# Refining a minibinder against DMP19

The target is a DNA mimic protein DMP19 C-terminal domain-containing protein from Actinomycetes.

Target sequence: MWTGYSAFGEADRSGLPVGQQRLYAVLDLRQEVNSGGFDSYFRYWGGDTAEIALDALPGLLGDEWAGLLRDAMSLMGTPYPRASDDRAAMLDAGDFDDAFAALDDRLYRLEAVDDVDGRLTAHSY

Starting binder: MLSPHEQFRRRLYEYRARLEAAEPDSPEWRELAAEIARLIAEAPDPAERRNLRRFAKRWLGLP

A model of the two together, with the target as the first chain:
């Protein structure tokens, strides 16, 4: 799982099987938030796959994960800005630190109580 | 090739792995914590500094 994800990084994934694209979108979320928080996730290329991750999370990790991501994405507006430059501009213009700190802490609690890597590995196709 | 952000993220991933392998409050752990604090102080832009602070909170247990 992680070796394949690391080899791709931010490369174009449109040629991969849909299940792999969905898994990697969830890994974008986890890698970015566990490193620099939701600010990093939305500011950079990892946030380009947030809609794919949102669609995938109910089946892969459940509704708590999906609800968390949905709440975070709502801060970026409706419709969700797909271009990282647009999201970065919004982040620079606003003040999201307190809201993201709370959302980051929610994700960290989910990581602590779940065997997330085990659950995702079980769903690898 | 990797973007500057992807290179930065992978550097943080390696710090995370080293922190997880080290015993809490060991000499190695404390050296890593000092290195991360230095990176925060020297961060070239506010976004990188914010990301490093969030990393430190997450993996060093800072409030």
């Amino acid at each position: 799982m992680w070796t394949g994800y690391s080899a791709f990084g931010e490369a174009d994934r449109s040629g991969l099987p849909v299940g792999q694209q969905r898994l990697y979108a969830v890994l974008d979320l986890r890698q970015e938030v566990n490193s620099g928080g939701f600010d990093s996730y939305f500011r950079y290329w990892g946030g380009d796959t947030a809609e794919i991750a949102l669609d995938a999370l109910p089946g892969l990790l459940g509704d708590e994960w999906a609800g968390l991501l949905r709440d975070a994405m709502s801060l970026m507006g409706t419709p969700y800005p797909r271009a990282s430059d647009d999201r970065a501009a919004m982040l620079d213009a606003g003040d999201f630190d307190d809201a993201f700190a709370a959302l980051d802490d929610r994700l960290y609690r989910l990581e602590a109580v779940d065997d997330v890597d085990g659950r995702l590995t079980a769903h690898s196709y | 090739m990797l973007s500057p952000h992807e290179q930065f993220r992978r550097r943080l991933y390696e710090y995370r792995a080293r922190l997880e392998a080290a015993e809490p409050d060991s000499p190695e752990w404390r050296e890593l914590a000092a290195e991360i604090a230095r990176l925060i102080a020297e961060a070239p832009d506010p976004a990188e500094r914010r990301n490093l602070r969030r990393f430190a909170k997450r993996w060093l247990g800072l409030p």

All structures and binding outcomes here are computed predictions, not measurements.

## 1. N51H

N51, in the binder's third helix, rests against target G36 and S40. In terms of predicted binding, N51H is a large improvement, and it becomes the parent, the design to beat. The histidine hydrogen-bonds to target S35, S40 and the G36 backbone. Its polar ring probably suits a patch where small residues leave hydroxyls and backbone accessible.

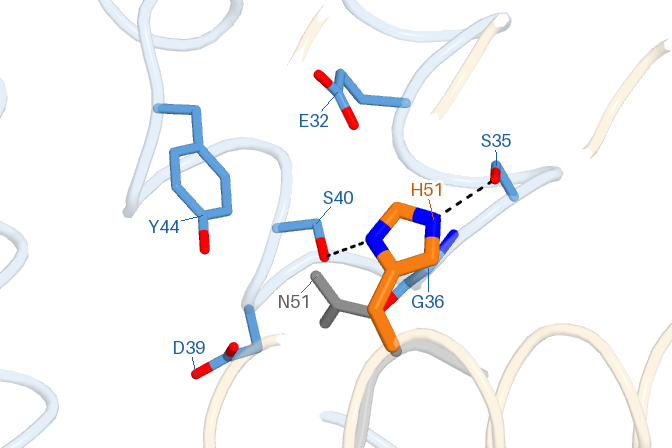
N51H near target S35, G36 and S40, with the old side chain gray, the new one orange and target residues blue. Each close-up shows one of several predicted models, with close polar atoms joined by dashes; only those that persist from model to model count as bonds in the text.

## 2. H5W

H5, in the binder's first helix, hydrogen-bonds to target E32 and lies against Y44. Swap in H5W and predicted binding ends up much weaker, so the parent stays. No reliable bound arrangement emerges; the bulky indole may be hard to accommodate.

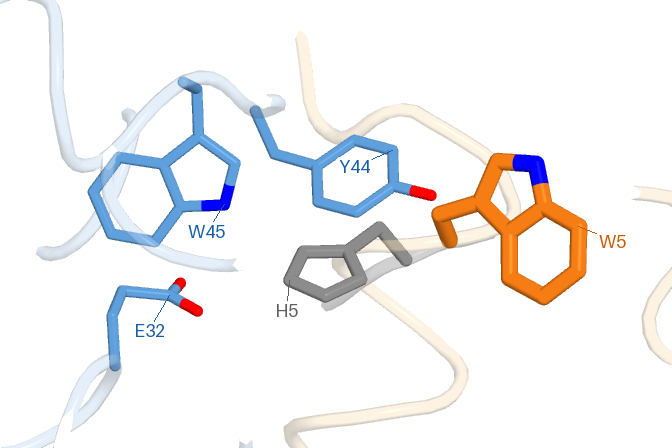
H5W beside target E32, Y44 and W45.

## 3. R9N and F55Y

Binder R9 forms a salt bridge with target E32, hydrogen-bonds to Q31 and touches S35. Binder F55 meets target S35, including through a backbone hydrogen bond. With R9N and F55Y, computed binding drops sharply, and neither is kept. Y55 preserves its contacts, while N9 hydrogen-bonds to E32 and the binder shifts. Losing the charge pair is a plausible, though not isolated, cause.

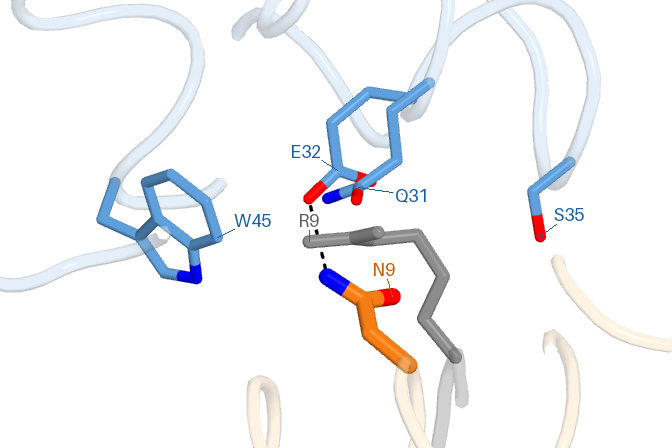
R9N with target Q31, E32 and S35.

## 4. Y13N and P44A

Binder Y13 touches target Q31 and S35 and hydrogen-bonds to the Q31 backbone; P44, in a binder loop, has no lasting contact. Carrying Y13N and P44A, the variant is expected to bind more strongly and becomes the parent. Neither new residue engages the target steadily, so the contacts leave the gain unexplained.

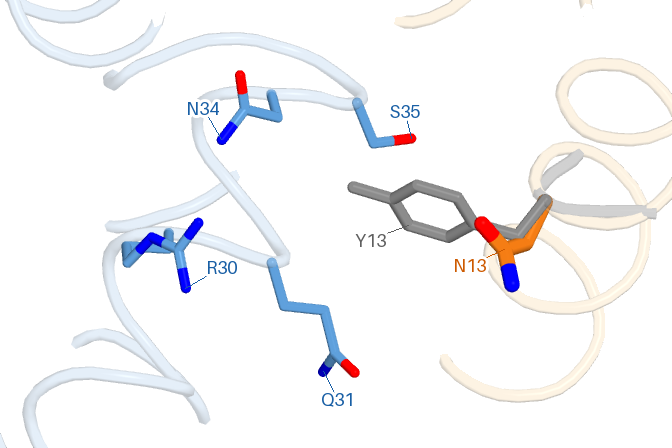
Y13N near target Q31, N34 and S35.

## 5. R9G and A47G

Binder R9 pairs with target E32, while A47, in the binder's third helix, leans on target R43. According to the prediction, R9G with A47G makes the binder far worse at holding the target, and both are discarded. The variant cannot be placed with confidence. Glycine removes side-chain contacts and tends to loosen helices, which could matter at either site.

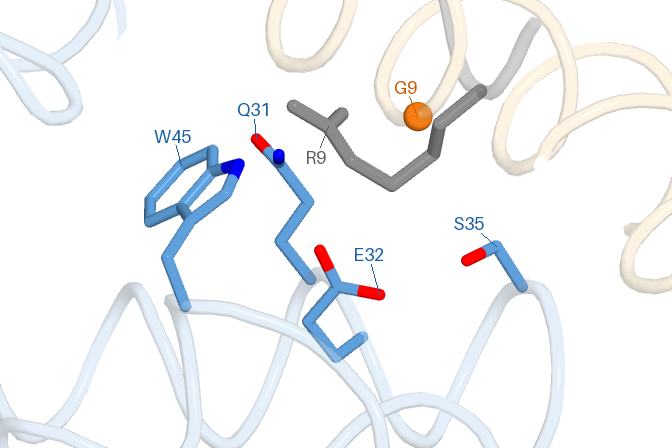
R9G beside target Q31, E32 and S35.

## 6. S3N and R9Y

S3, in the binder's opening loop, hydrogen-bonds to target E10, and binder R9 contacts target Q31, E32 and S35. The computed verdict on S3N with R9Y is a much poorer binder, leaving the parent in place. Its position on the target is uncertain. Tyrosine cannot replace arginine's charge, although S3N may also contribute.

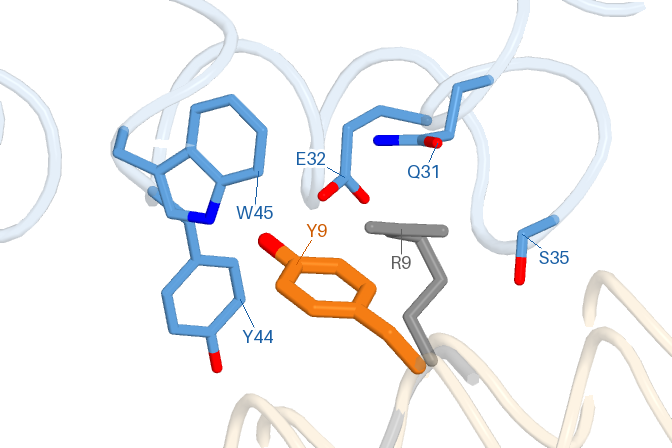
R9Y near target Q31, E32 and S35, with the variant overlaid on the parent's pose.

## 7. E23P and H51N

Binder loop residue E23 has no steady partner, whereas H51 hydrogen-bonds to target S35, G36 and S40. For modelled binding, E23P with H51N is a big step backward and is not adopted. Of those hydrogen bonds, asparagine retains only the one to S40. This mirrors the first variant and suggests that the reversal is costly, whatever proline does.

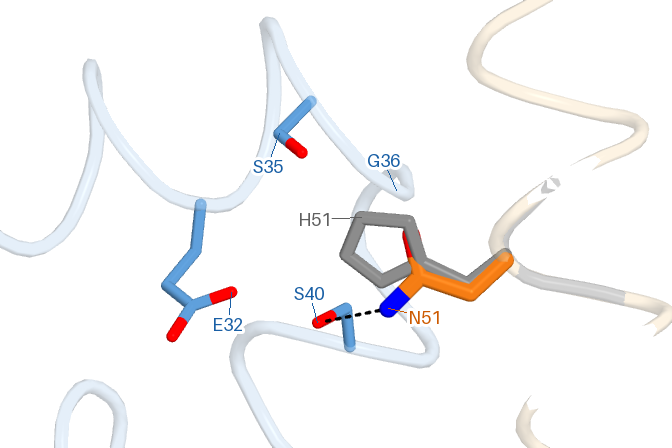
H51N with target S35, G36 and S40.

## 8. E6Q and R9Y

In the binder's first helix, E6 only grazes target E10, Q31 and W45, while R9 pairs with target E32. Introduce E6Q and R9Y, and the binder comes out weaker in the prediction; the parent stands. The variant docks differently, with Q6 hydrogen-bonding to target E111, D114, V116 and D117, and Y9 against target W2, R30, Q31 and N34. New contacts need not mean a better interface.

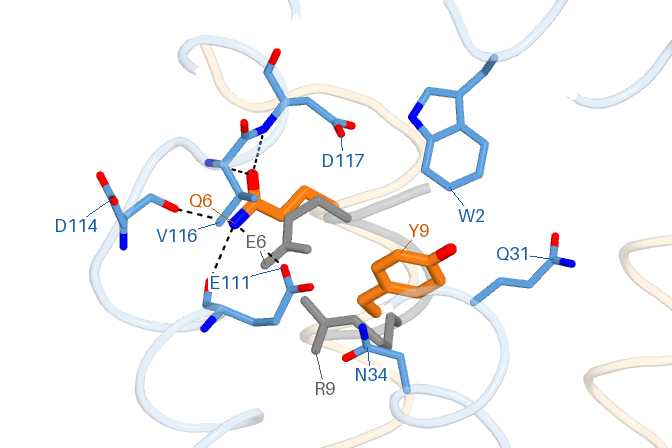
E6Q and R9Y near target W2, Q31, E111 and V116, with the parent overlaid on the new pose.

## 9. R54Y

R54, in the binder's third helix, touches target G36 and forms salt bridges with D104 and D105. Predicted binding falls steeply with R54Y, which is rejected. Tyrosine lies against target G36 and D39 and hydrogen-bonds to D97, apparently a poor exchange for positive charge beside an acidic patch.

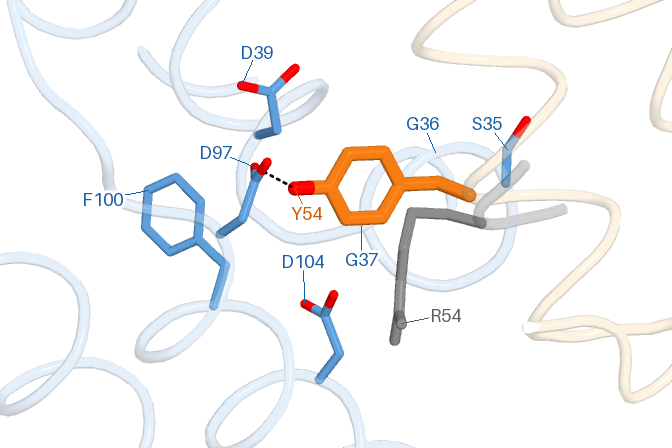
R54Y among target G36, D39, D97 and D104.

## 10. R9L and R58M

Binder R9 pairs with target E32; binder R58 hydrogen-bonds to target N34 and rests on Y108. With R9L and R58M, the variant is expected to bind far more weakly and is set aside. Leucine still touches Q31 and E32, and methionine Y108, but their predecessors' polar bonds are gone. Hydrophobic contact alone seems insufficient at one or both sites.

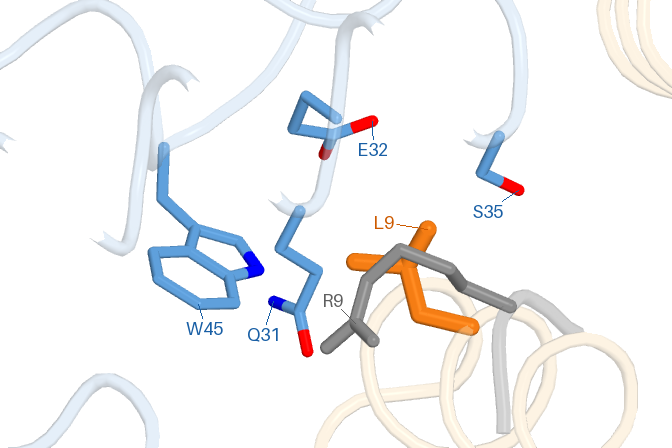
R9L beside target Q31, E32 and S35.

## 11. A47W and K57R

Binder A47 sits against target R43, and K57, farther along the same binder helix, has no stable contact. The prediction has A47W with K57R holding the target much less well, so neither carries forward. No dependable bound structure results. Crowding by tryptophan is possible, but the changes are not separated.

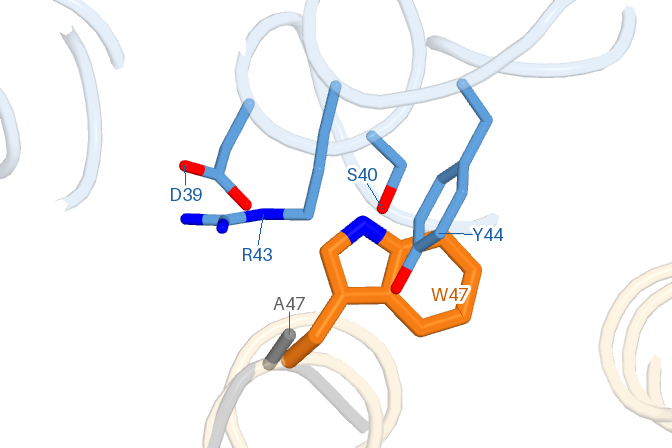
A47W near target R43 and Y44, with the variant overlaid on the parent's pose.

## 12. E48Q and K57H

Neither E48 nor K57, both in the binder's third helix, contacts the target consistently. E48Q with K57H yields a better predicted binder, which becomes the parent. H57 gains a hydrogen bond to target D105, while E48Q removes a negative charge from a binder facing an acidic surface. Either could help.

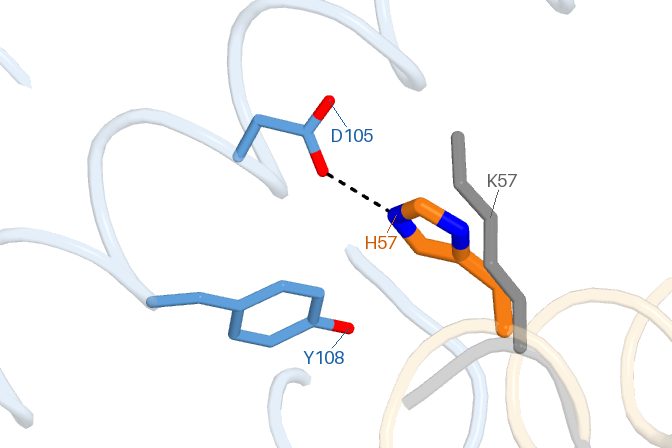
K57H with target D105 and Y108.

## 13. H5R and R50P

Binder H5 contacts target E32 and Y44; binder R50 forms salt bridges with target D39 and D97, close to the like-charged R43. In predicted binding, H5R with R50P is a major setback, and the parent is retained. The binding geometry is unresolved. Proline removes a charge and may distort the third helix, though H5R could share the blame.

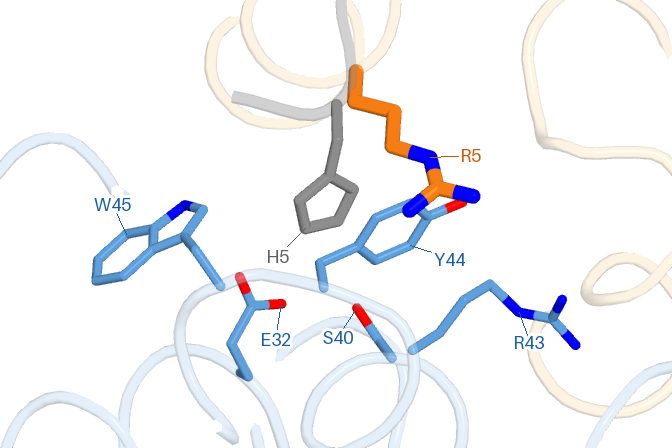
H5R near target E32, Y44 and W45, with the variant overlaid on the parent's pose.

## 14. A47L and R54F

Binder A47 touches target R43, while binder R54 meets target G36 and A101 and pairs with D104 and D105. Put in A47L and R54F, and modelled binding ends up far weaker; both are dropped. No trustworthy placement is found. As with R54Y, losing arginine's charge is a likely contributor.

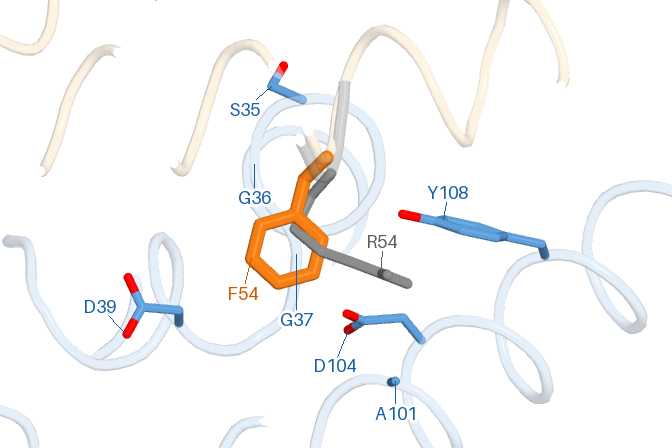
R54F among target G36, A101 and D104.

## 15. A47R

Here binder A47, which lies against target R43, changes alone. With A47R, predicted binding stays about level, and the parent keeps alanine. The arginine still touches R43, bringing like charges together, and binder R54 loses its salt bridge to target D105. The position evidently tolerates a long, flexible side chain, without benefit.

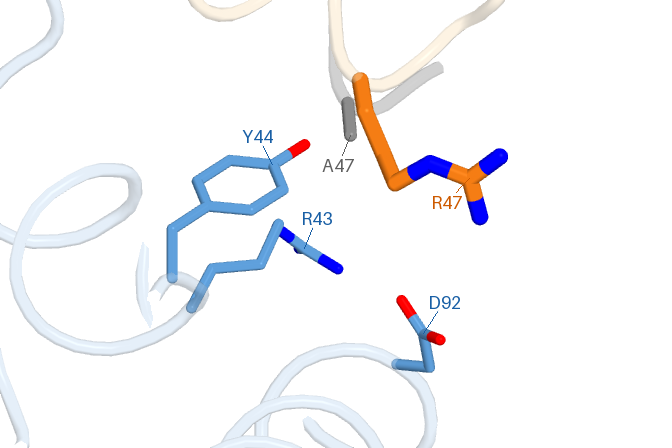
A47R near target R43, Y44 and D92.

## 16. H5Y

Binder H5 hydrogen-bonds to target E32 and rests against Y44. Carrying H5Y, the variant is expected to bind much like the parent, which is kept. Tyrosine preserves those contacts and also reaches target W45. A single ring with a polar group seems to fit where tryptophan's fused rings do not.

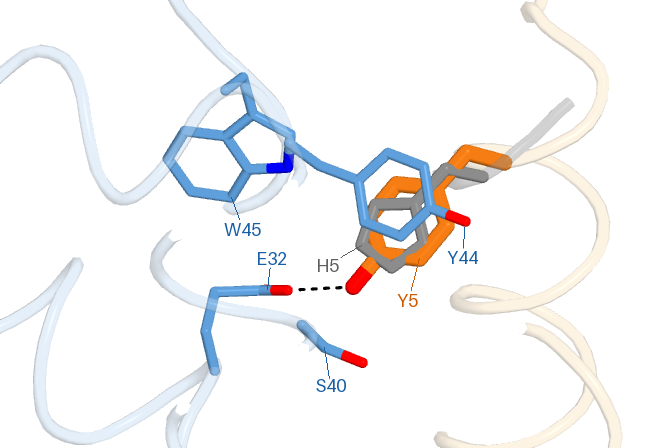
H5Y beside target E32, Y44 and W45.

## What the target wants

The best design is variant 12, which combines Y13N, P44A, E48Q, N51H and K57H. It is predicted to bind far better than the starting binder, through a confidently modelled interface.

Final binder: MLSPHEQFRRRLNEYRARLEAAEPDSPEWRELAAEIARLIAEAADPAQRRHLRRFAHRWLGLP

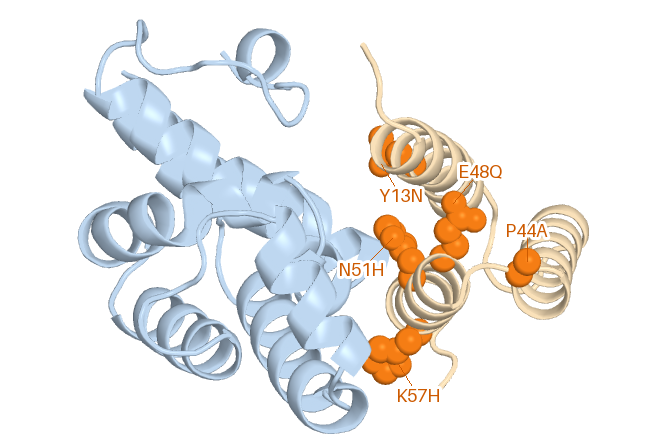
The final complex, with the target pale blue, the binder pale orange and side chains that differ from the start as orange spheres.

The predictions favor histidine at binder position 51, hydrogen-bonding to target S35, G36 and S40; this is the only gain traced to a single change. Around it, they favor arginines facing target acids: R54 at D104 and D105, R9 at E32, and R50 at D39 and D97. The evidence is clearest for R54, since the other two change only in pairs.

Binder position 5 suits histidine or tyrosine, a ring able to hydrogen-bond to target E32. Binder F55, R58 and W59 complete the interface at target N34, S35 and Y108, and H57 reaches target D105. The benefits of E48Q with K57H, and of Y13N with P44A, belong to the pairs.

The predictions argue against tryptophan at binder position 5 and against trading interface arginines for neutral residues. More tentatively, they discourage glycine or proline in the contacting helices and large hydrophobic residues at binder position 47.